# Redesigning an antibody against a Vulcanisaeta UPF0033 domain-containing protein

The target, a UPF0033 domain-containing protein from Vulcanisaeta: MRVGELTVDLRGIGCPYGSTLAIQNFRDAPVGSVITFILDDEECYLTLKRLFPLLGQRVIKTEEQNKVYKLSVLKVRFF

The starting antibody Fv (each chain numbered sequentially, with H: marking heavy, L: light and no prefix the target): VH: QVQLVQSGAEVKKPGASVKVSCKAFGYNFTSYWIHWVRQAPGQGLEWVGWINPKSGLTNYAQKFQGRVTMTRDTSISTAYMELSRLRSDDTAVYYCARLDNSPYAIDIWGQGTMVTVSS VL: DIQMTQSPSSVSASVGDRVTIACRASESISNRLNWYQQRPGKAPQLLIYAASNLHSGVPSRFSGSGSGTDFTLTINSLQPEDFATYYCQQYQMLPLTFGGGTKLEIK

Structure prediction before any mutation:
Amino acid sequence: MRVGELTVDLRGIGCPYGSTLAIQNFRDAPVGSVITFILDDEECYLTLKRLFPLLGQRVIKTEEQNKVYKLSVLKVRFF
Amino acid sequence: QVQLVQSGAEVKKPGASVKVSCKAFGYNFTSYWIHWVRQAPGQGLEWVGWINPKSGLTNYAQKFQGRVTMTRDTSISTAYMELSRLRSDDTAVYYCARLDNSPYAIDIWGQGTMVTVSS
Amino acid sequence: DIQMTQSPSSVSASVGDRVTIACRASESISNRLNWYQQRPGKAPQLLIYAASNLHSGVPSRFSGSGSGTDFTLTINSLQPEDFATYYCQQYQMLPLTFGGGTKLEIK
């Protein structure tokens, strides 16, 4: 696993499978990494936007444009 | 040979700012995060923050939030740390350091830059 | 923040002695602990990573152990060049934090 920036494209995937994939990819990243999730399901996006802070992580950027949602999360701690 | 070379010692008055440079040699500068760690005289190591040289993304220790700015110029493989509104308790050696992921550890340190803040 | 507590703060020992330095984390950090050696007037250098793995070029007289909250660095057969301050550092979570250091003095 590498500290860095990773993009995970979840378009075409709804929840709960989308959130499972998001958490799996995020869990594998080392502390200090930023992972950006690209979604087209608003409900899944809002779920992840709430979930990552509850896991003790930091949402550092969001983008909502043309039915595409981007969520950038800093991995603050291993879990 | 892989190394980080820092700018020279600085003497500043309270309220001023200082900008320390850190030039990378012998490796791909944008592939590793740069951490800044300081050490007051006779004291231990204190993390200041980090920068991702590829994107410019930063994270600062809460203690320094609002007073520190970390930047880089990828064209010359150089990272910068600027600390503003200096106080006497900012007197320290400031290190830049490379974080490796395999293993997750700081494996290359700059030589350090002494910043002295005195009236 | 995860606080790292080192003990002792200083120790005096003779060449050839075995020295053990302790590091305790305020919460579990698994094995996510590094040790650094800082000789007088020099930058720190990586000594041990992931609690127990020697960094390249580190003499085998150094060893690390522990997991969870309690960790040790051991130097077998102390040498004159081992005069330094030793720091533990956790990477379980941001901010990365260091122990207060243990200064090793050679008698």

Every structure and outcome here is computed, and none comes from a binding experiment.

## Round 1: H:W33→Y

What happens when tyrosine replaces this CDR-H1 tryptophan?

Result: H:W33→Y is a better predicted binder and becomes the working design. Tyrosine still rests against the target's V3, G4 and G32, and adds a hydrogen bond to the G32 backbone, a likely source of the gain. H:W50 also picks up G32, and H:L57 reaches E5.

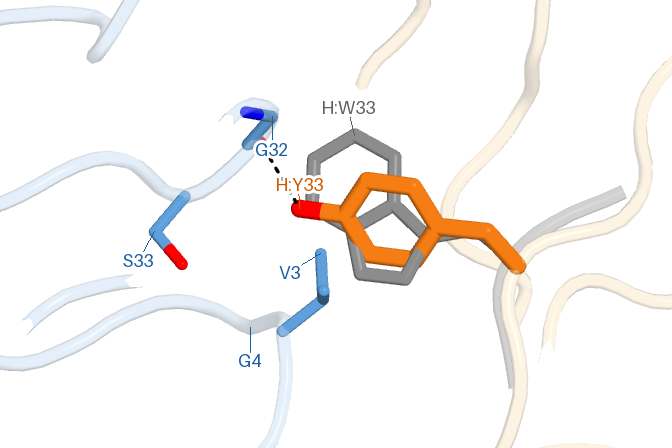
H:W33→Y, with the old side chain gray, the new one orange and target V3, G4, G32 and S33 blue. These views use one predicted model apiece and draw its polar contacts as dashes; only those that persist from model to model count as bonds in the text.

## Round 2: H:S31→Q and H:N52→R

How do longer side chains fare in CDR-H1 and CDR-H2?

Result: This variant is a far poorer predicted binder. Beforehand, H:S31 grazes R2 and H:N52 hydrogen-bonds to E5. The new complex cannot be modelled reliably, so its contacts are unknown.

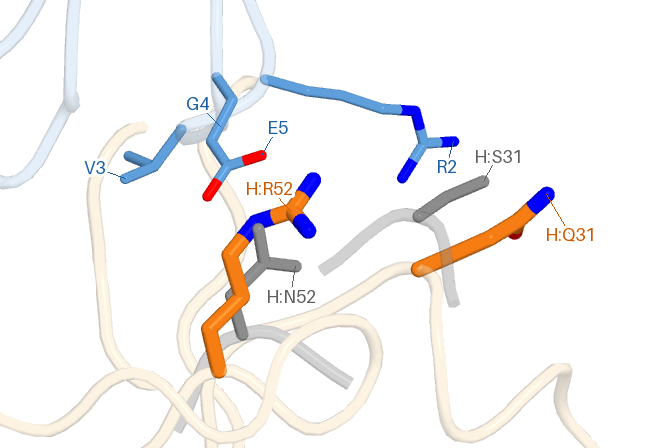
H:S31→Q and H:N52→R with target R2, V3, G4 and E5.

## Round 3: H:Y33→F and H:L57→F

Does phenylalanine suit these CDR-H1 and CDR-H2 sites?

Result: The pair gives a poorer predicted binder. Lacking the hydroxyl, H:F33 keeps V3 and G4 but loses both its hydrogen bond and its packing with G32. H:F57 keeps V34 and trades E5 for I60. Either change could be responsible.

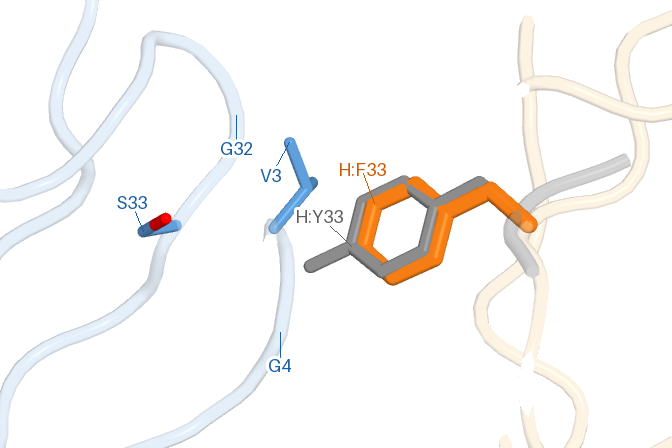
H:Y33→F beside target V3, G4 and G32.

## Round 4: H:Y104→Q and L:Q92→L

What if CDR-H3 gains a glutamine and CDR-L3 a leucine?

Result: A much poorer predicted binder emerges, with no trustworthy pose to inspect. In the working design, H:Y104 covers V3, P30 and V31 and bonds to the V31 backbone, while L:Q92 bonds to the F78 backbone. Removing the ring or the amide may disrupt these contacts.

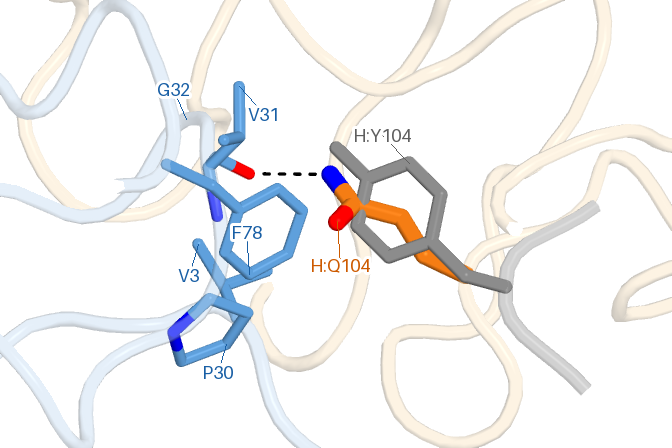
H:Y104→Q near target V3, P30 and V31.

## Round 5: H:N101→D

Does a negative charge in CDR-H3 matter?

Result: H:N101→D is a comparable predicted binder and is not carried forward. The similarly shaped aspartate lies against R2 and V3 and hydrogen-bonds to the V3 backbone, just as asparagine does.

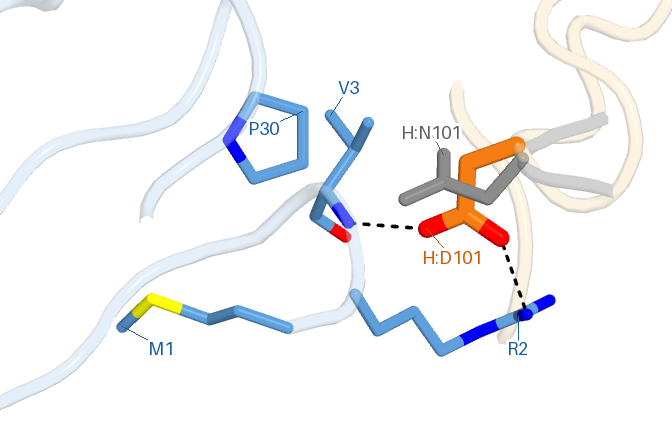
H:N101→D alongside target M1, R2, V3 and P30.

## Round 6: H:N59→L and H:N101→D

What about the same aspartate paired with a CDR-H2 leucine?

Result: Together they make a better predicted binder, and both join the working design. Where H:N59 only brushes R58 and L74, leucine settles against hydrophobic L74. H:D101 now adds a salt bridge to R2, and L:M93 gains V76. Since aspartate alone makes little difference, leucine appears to help, either directly or in concert with it.

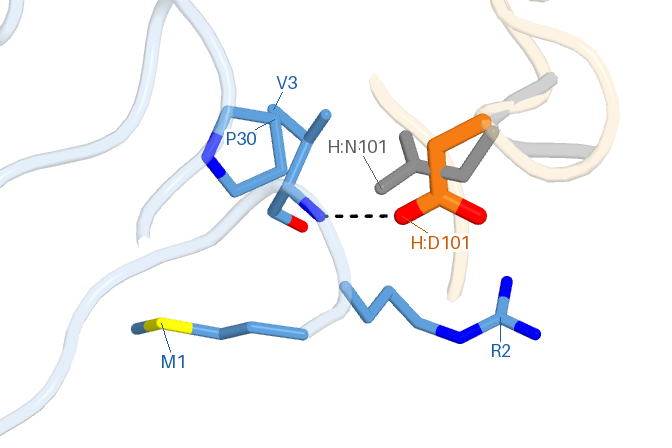
H:N101→D with target R2 and V3.

## Round 7: H:L99→D and H:Y104→H

How does a more polar CDR-H3 perform?

Result: It is a far poorer predicted binder. Histidine retains only a faint touch on V31, giving up tyrosine's packing and hydrogen bond, and H:D99 loses leucine's slight contact with V3. Packing elsewhere on R2, G4 and E5 also disappears. The nonpolar patch of V3, P30 and V31 probably prefers the larger ring.

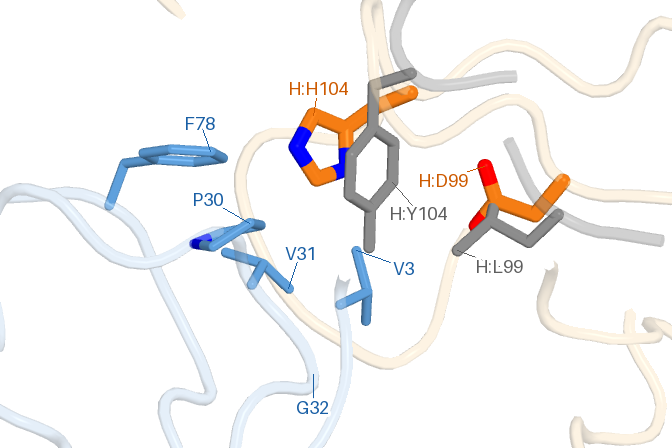
H:L99→D and H:Y104→H near target V3, P30 and V31.

## Round 8: H:Y32→I and L:Q92→F

What do nonpolar replacements in CDR-H1 and CDR-L3 do?

Result: They yield a much poorer predicted binder. L:F92 packs against F78 and keeps the main-chain hydrogen bond, but cannot make glutamine's side-chain bond. H:I32 drops a marginal contact with R2. Elsewhere, H:D101 lets go of V3 and L:L94 of L74, suggesting a wider disturbance.

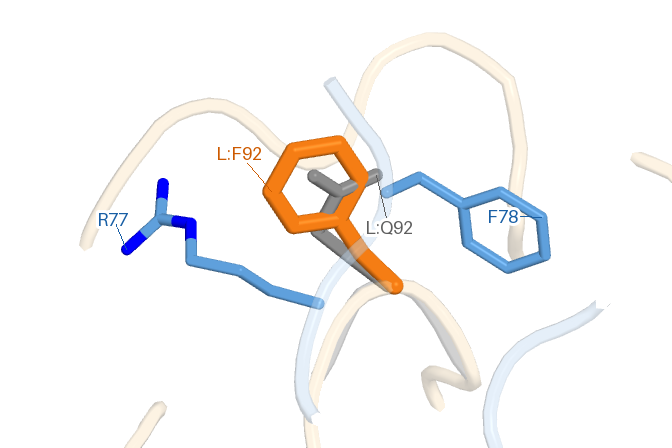
L:Q92→F beside target R77 and F78.

## Round 9: H:Y33→H and L:Q92→I

How do histidine in CDR-H1 and isoleucine in CDR-L3 compare?

Result: This design is a far poorer predicted binder. H:H33 keeps V3 and G32 but loses G4 and the hydrogen bond, and L:I92 retains only the main-chain bond to F78. H:N52 and H:L57 also lose their contacts, which a new one between H:D101 and M1 apparently cannot offset.

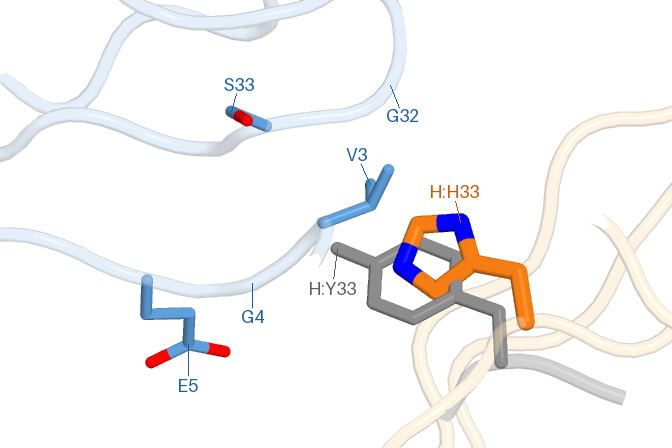
H:Y33→H with target V3, G4, E5 and G32.

## Round 10: H:Y33→F and H:Y104→H

What happens when other rings replace two heavy-chain tyrosines?

Result: The outcome is a much poorer predicted binder. The hydrogen bonds to G32 and V31 both vanish, H:F33 loses G4, and H:H104 merely skims its patch. H:D101 gains P30, but CDR-H2 loses contacts with E5 and L74. Tyrosine's reach to the target backbone seems important.

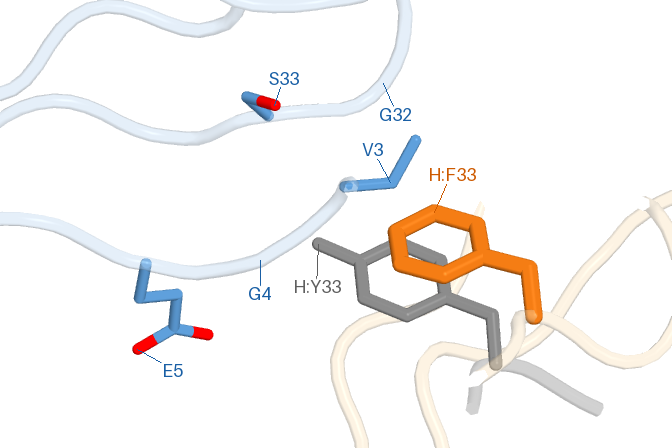
H:Y33→F near target V3, G4, E5 and G32.

## Round 11: H:N52→R

What does this CDR-H2 arginine do on its own?

Result: H:N52→R is a far poorer predicted binder. Asparagine's hydrogen bond to E5 gives way to packing against G4 and E5, with no salt bridge despite the opposite charges. H:Y33 loses G4, and H:L57 moves from E5 and V34 to I60. Arginine is probably too long for this site, which may also help explain round 2.

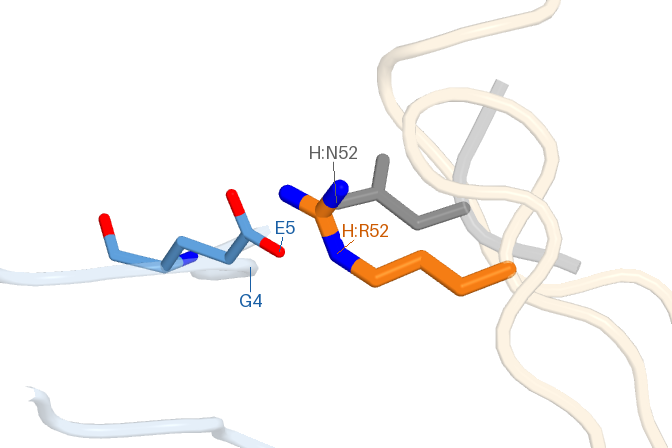
H:N52→R beside target G4 and E5.

## Round 12: L:M93→A

Does side-chain length matter at this CDR-L3 position?

Result: L:M93→A is about as good a predicted binder, and the working design keeps methionine. Alanine loses V76 but still meets R77, so the extra length seems dispensable.

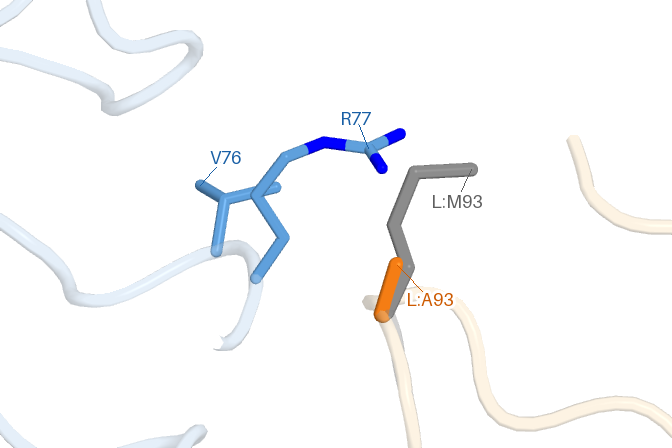
L:M93→A with target V76 and R77.

## Round 13: H:Y33→W and H:D100→Y

What if tryptophan returns to CDR-H1 alongside a new CDR-H3 tyrosine?

Result: The combination is a much poorer predicted binder. H:W33 exchanges G4 for V31 and lacks the G32 hydrogen bond, while H:Y100 loses aspartate's glancing contact with R2. CDR-H2 also sheds contacts with E5 and L74. Round 1 suggests that tryptophan accounts for part of the drop.

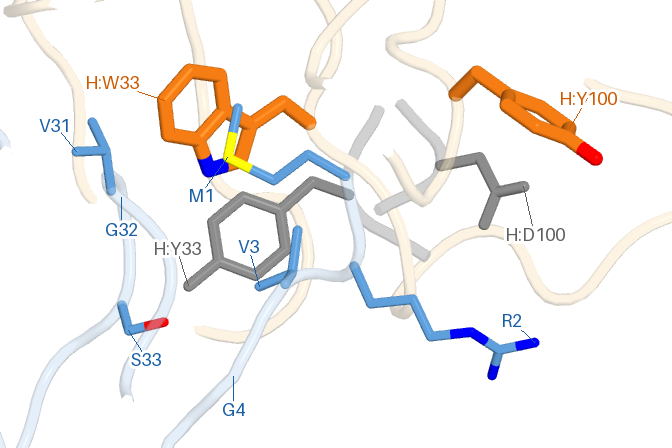
H:Y33→W and H:D100→Y near target R2, V3, G4, V31 and G32.

## Round 14: H:P103→I and H:I106→F

How do larger hydrophobic residues fare in CDR-H3?

Result: This is a better predicted binder, and both changes enter the working design. Neither position touches the target consistently before or after, while L:M93 loses V76 and L:L94 loses L74. The contacts do not explain the gain, though an effect on loop shape is possible.

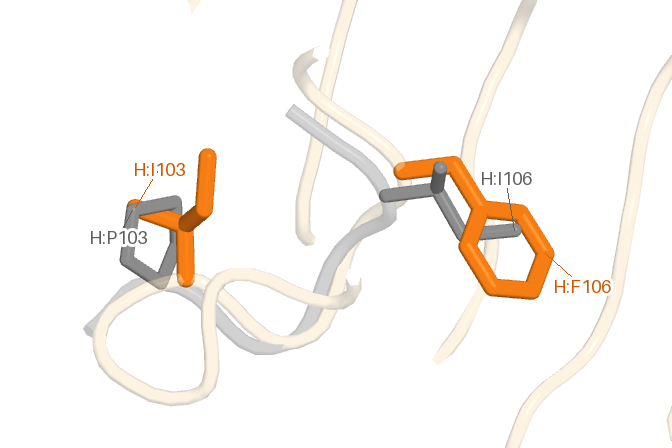
H:P103→I and H:I106→F, with no target residue close enough to draw.

## Round 15: L:R32→D and L:Y91→W

What follows from reversing a CDR-L1 charge and enlarging a CDR-L3 ring?

Result: The variant is a far poorer predicted binder. L:D32 still contacts F78, but tyrosine's packing on F78 becomes only light contact from L:W91 to V31 and F78. H:Y33 and H:W50 lose packing with G32, and H:Y104 switches its hydrogen bond from V31 to M1. With H:L99 gaining V3 and L:Q92 packing against F78, the interface appears to shift.

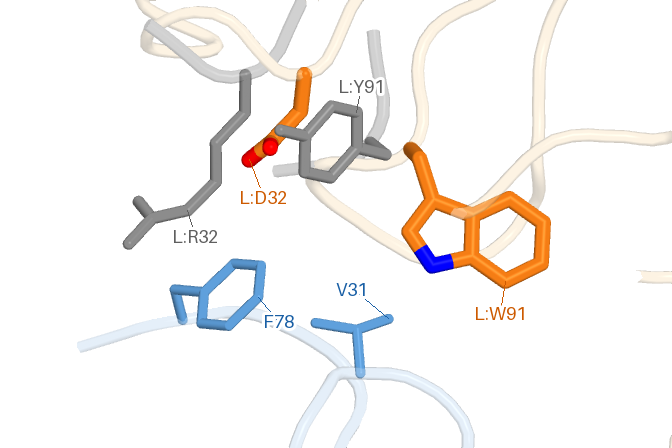
L:R32→D and L:Y91→W beside target V31 and F78.

## The final design

The best design comes from round 14 and is a far better predicted binder than the start, with a confidently modelled interface. It carries H:W33→Y, H:N59→L, H:N101→D, H:P103→I and H:I106→F.

Its sequence: VH: QVQLVQSGAEVKKPGASVKVSCKAFGYNFTSYYIHWVRQAPGQGLEWVGWINPKSGLTLYAQKFQGRVTMTRDTSISTAYMELSRLRSDDTAVYYCARLDDSIYAFDIWGQGTMVTVSS VL: DIQMTQSPSSVSASVGDRVTIACRASESISNRLNWYQQRPGKAPQLLIYAASNLHSGVPSRFSGSGSGTDFTLTINSLQPEDFATYYCQQYQMLPLTFGGGTKLEIK

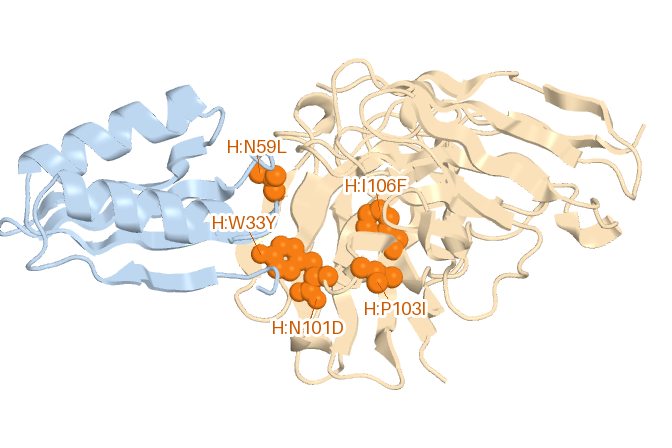
The final complex, with the target pale blue, the binder pale orange and side chains that differ from the start as orange spheres.

## What this target wants

The predictions favor side chains that combine packing with hydrogen bonds to the target backbone: tyrosine at H:33 for G32, tyrosine at H:104 for V31, and aspartate at H:101 for V3, with a salt bridge to R2. In CDR-H2, they favor short polar residues at H:52 and H:55 facing E5, and hydrophobic ones at H:50, H:57 and H:59 covering V34 and L74.

In the modelled light chain, L:Q92 and L:L94 bond to the backbone of F78 and V76 respectively, L:R32 and L:Y91 lie against F78, and L:E27 pairs with R77. L:93 tolerates alanine. Away from the interface, H:I103 and H:F106 are favored as a pair.

The clearest thing to avoid is arginine at H:52. The predictions also disfavor replacing H:Y33 or H:Y104, making L:92 hydrophobic, or combining L:D32 with L:W91, although most of that evidence comes from paired changes.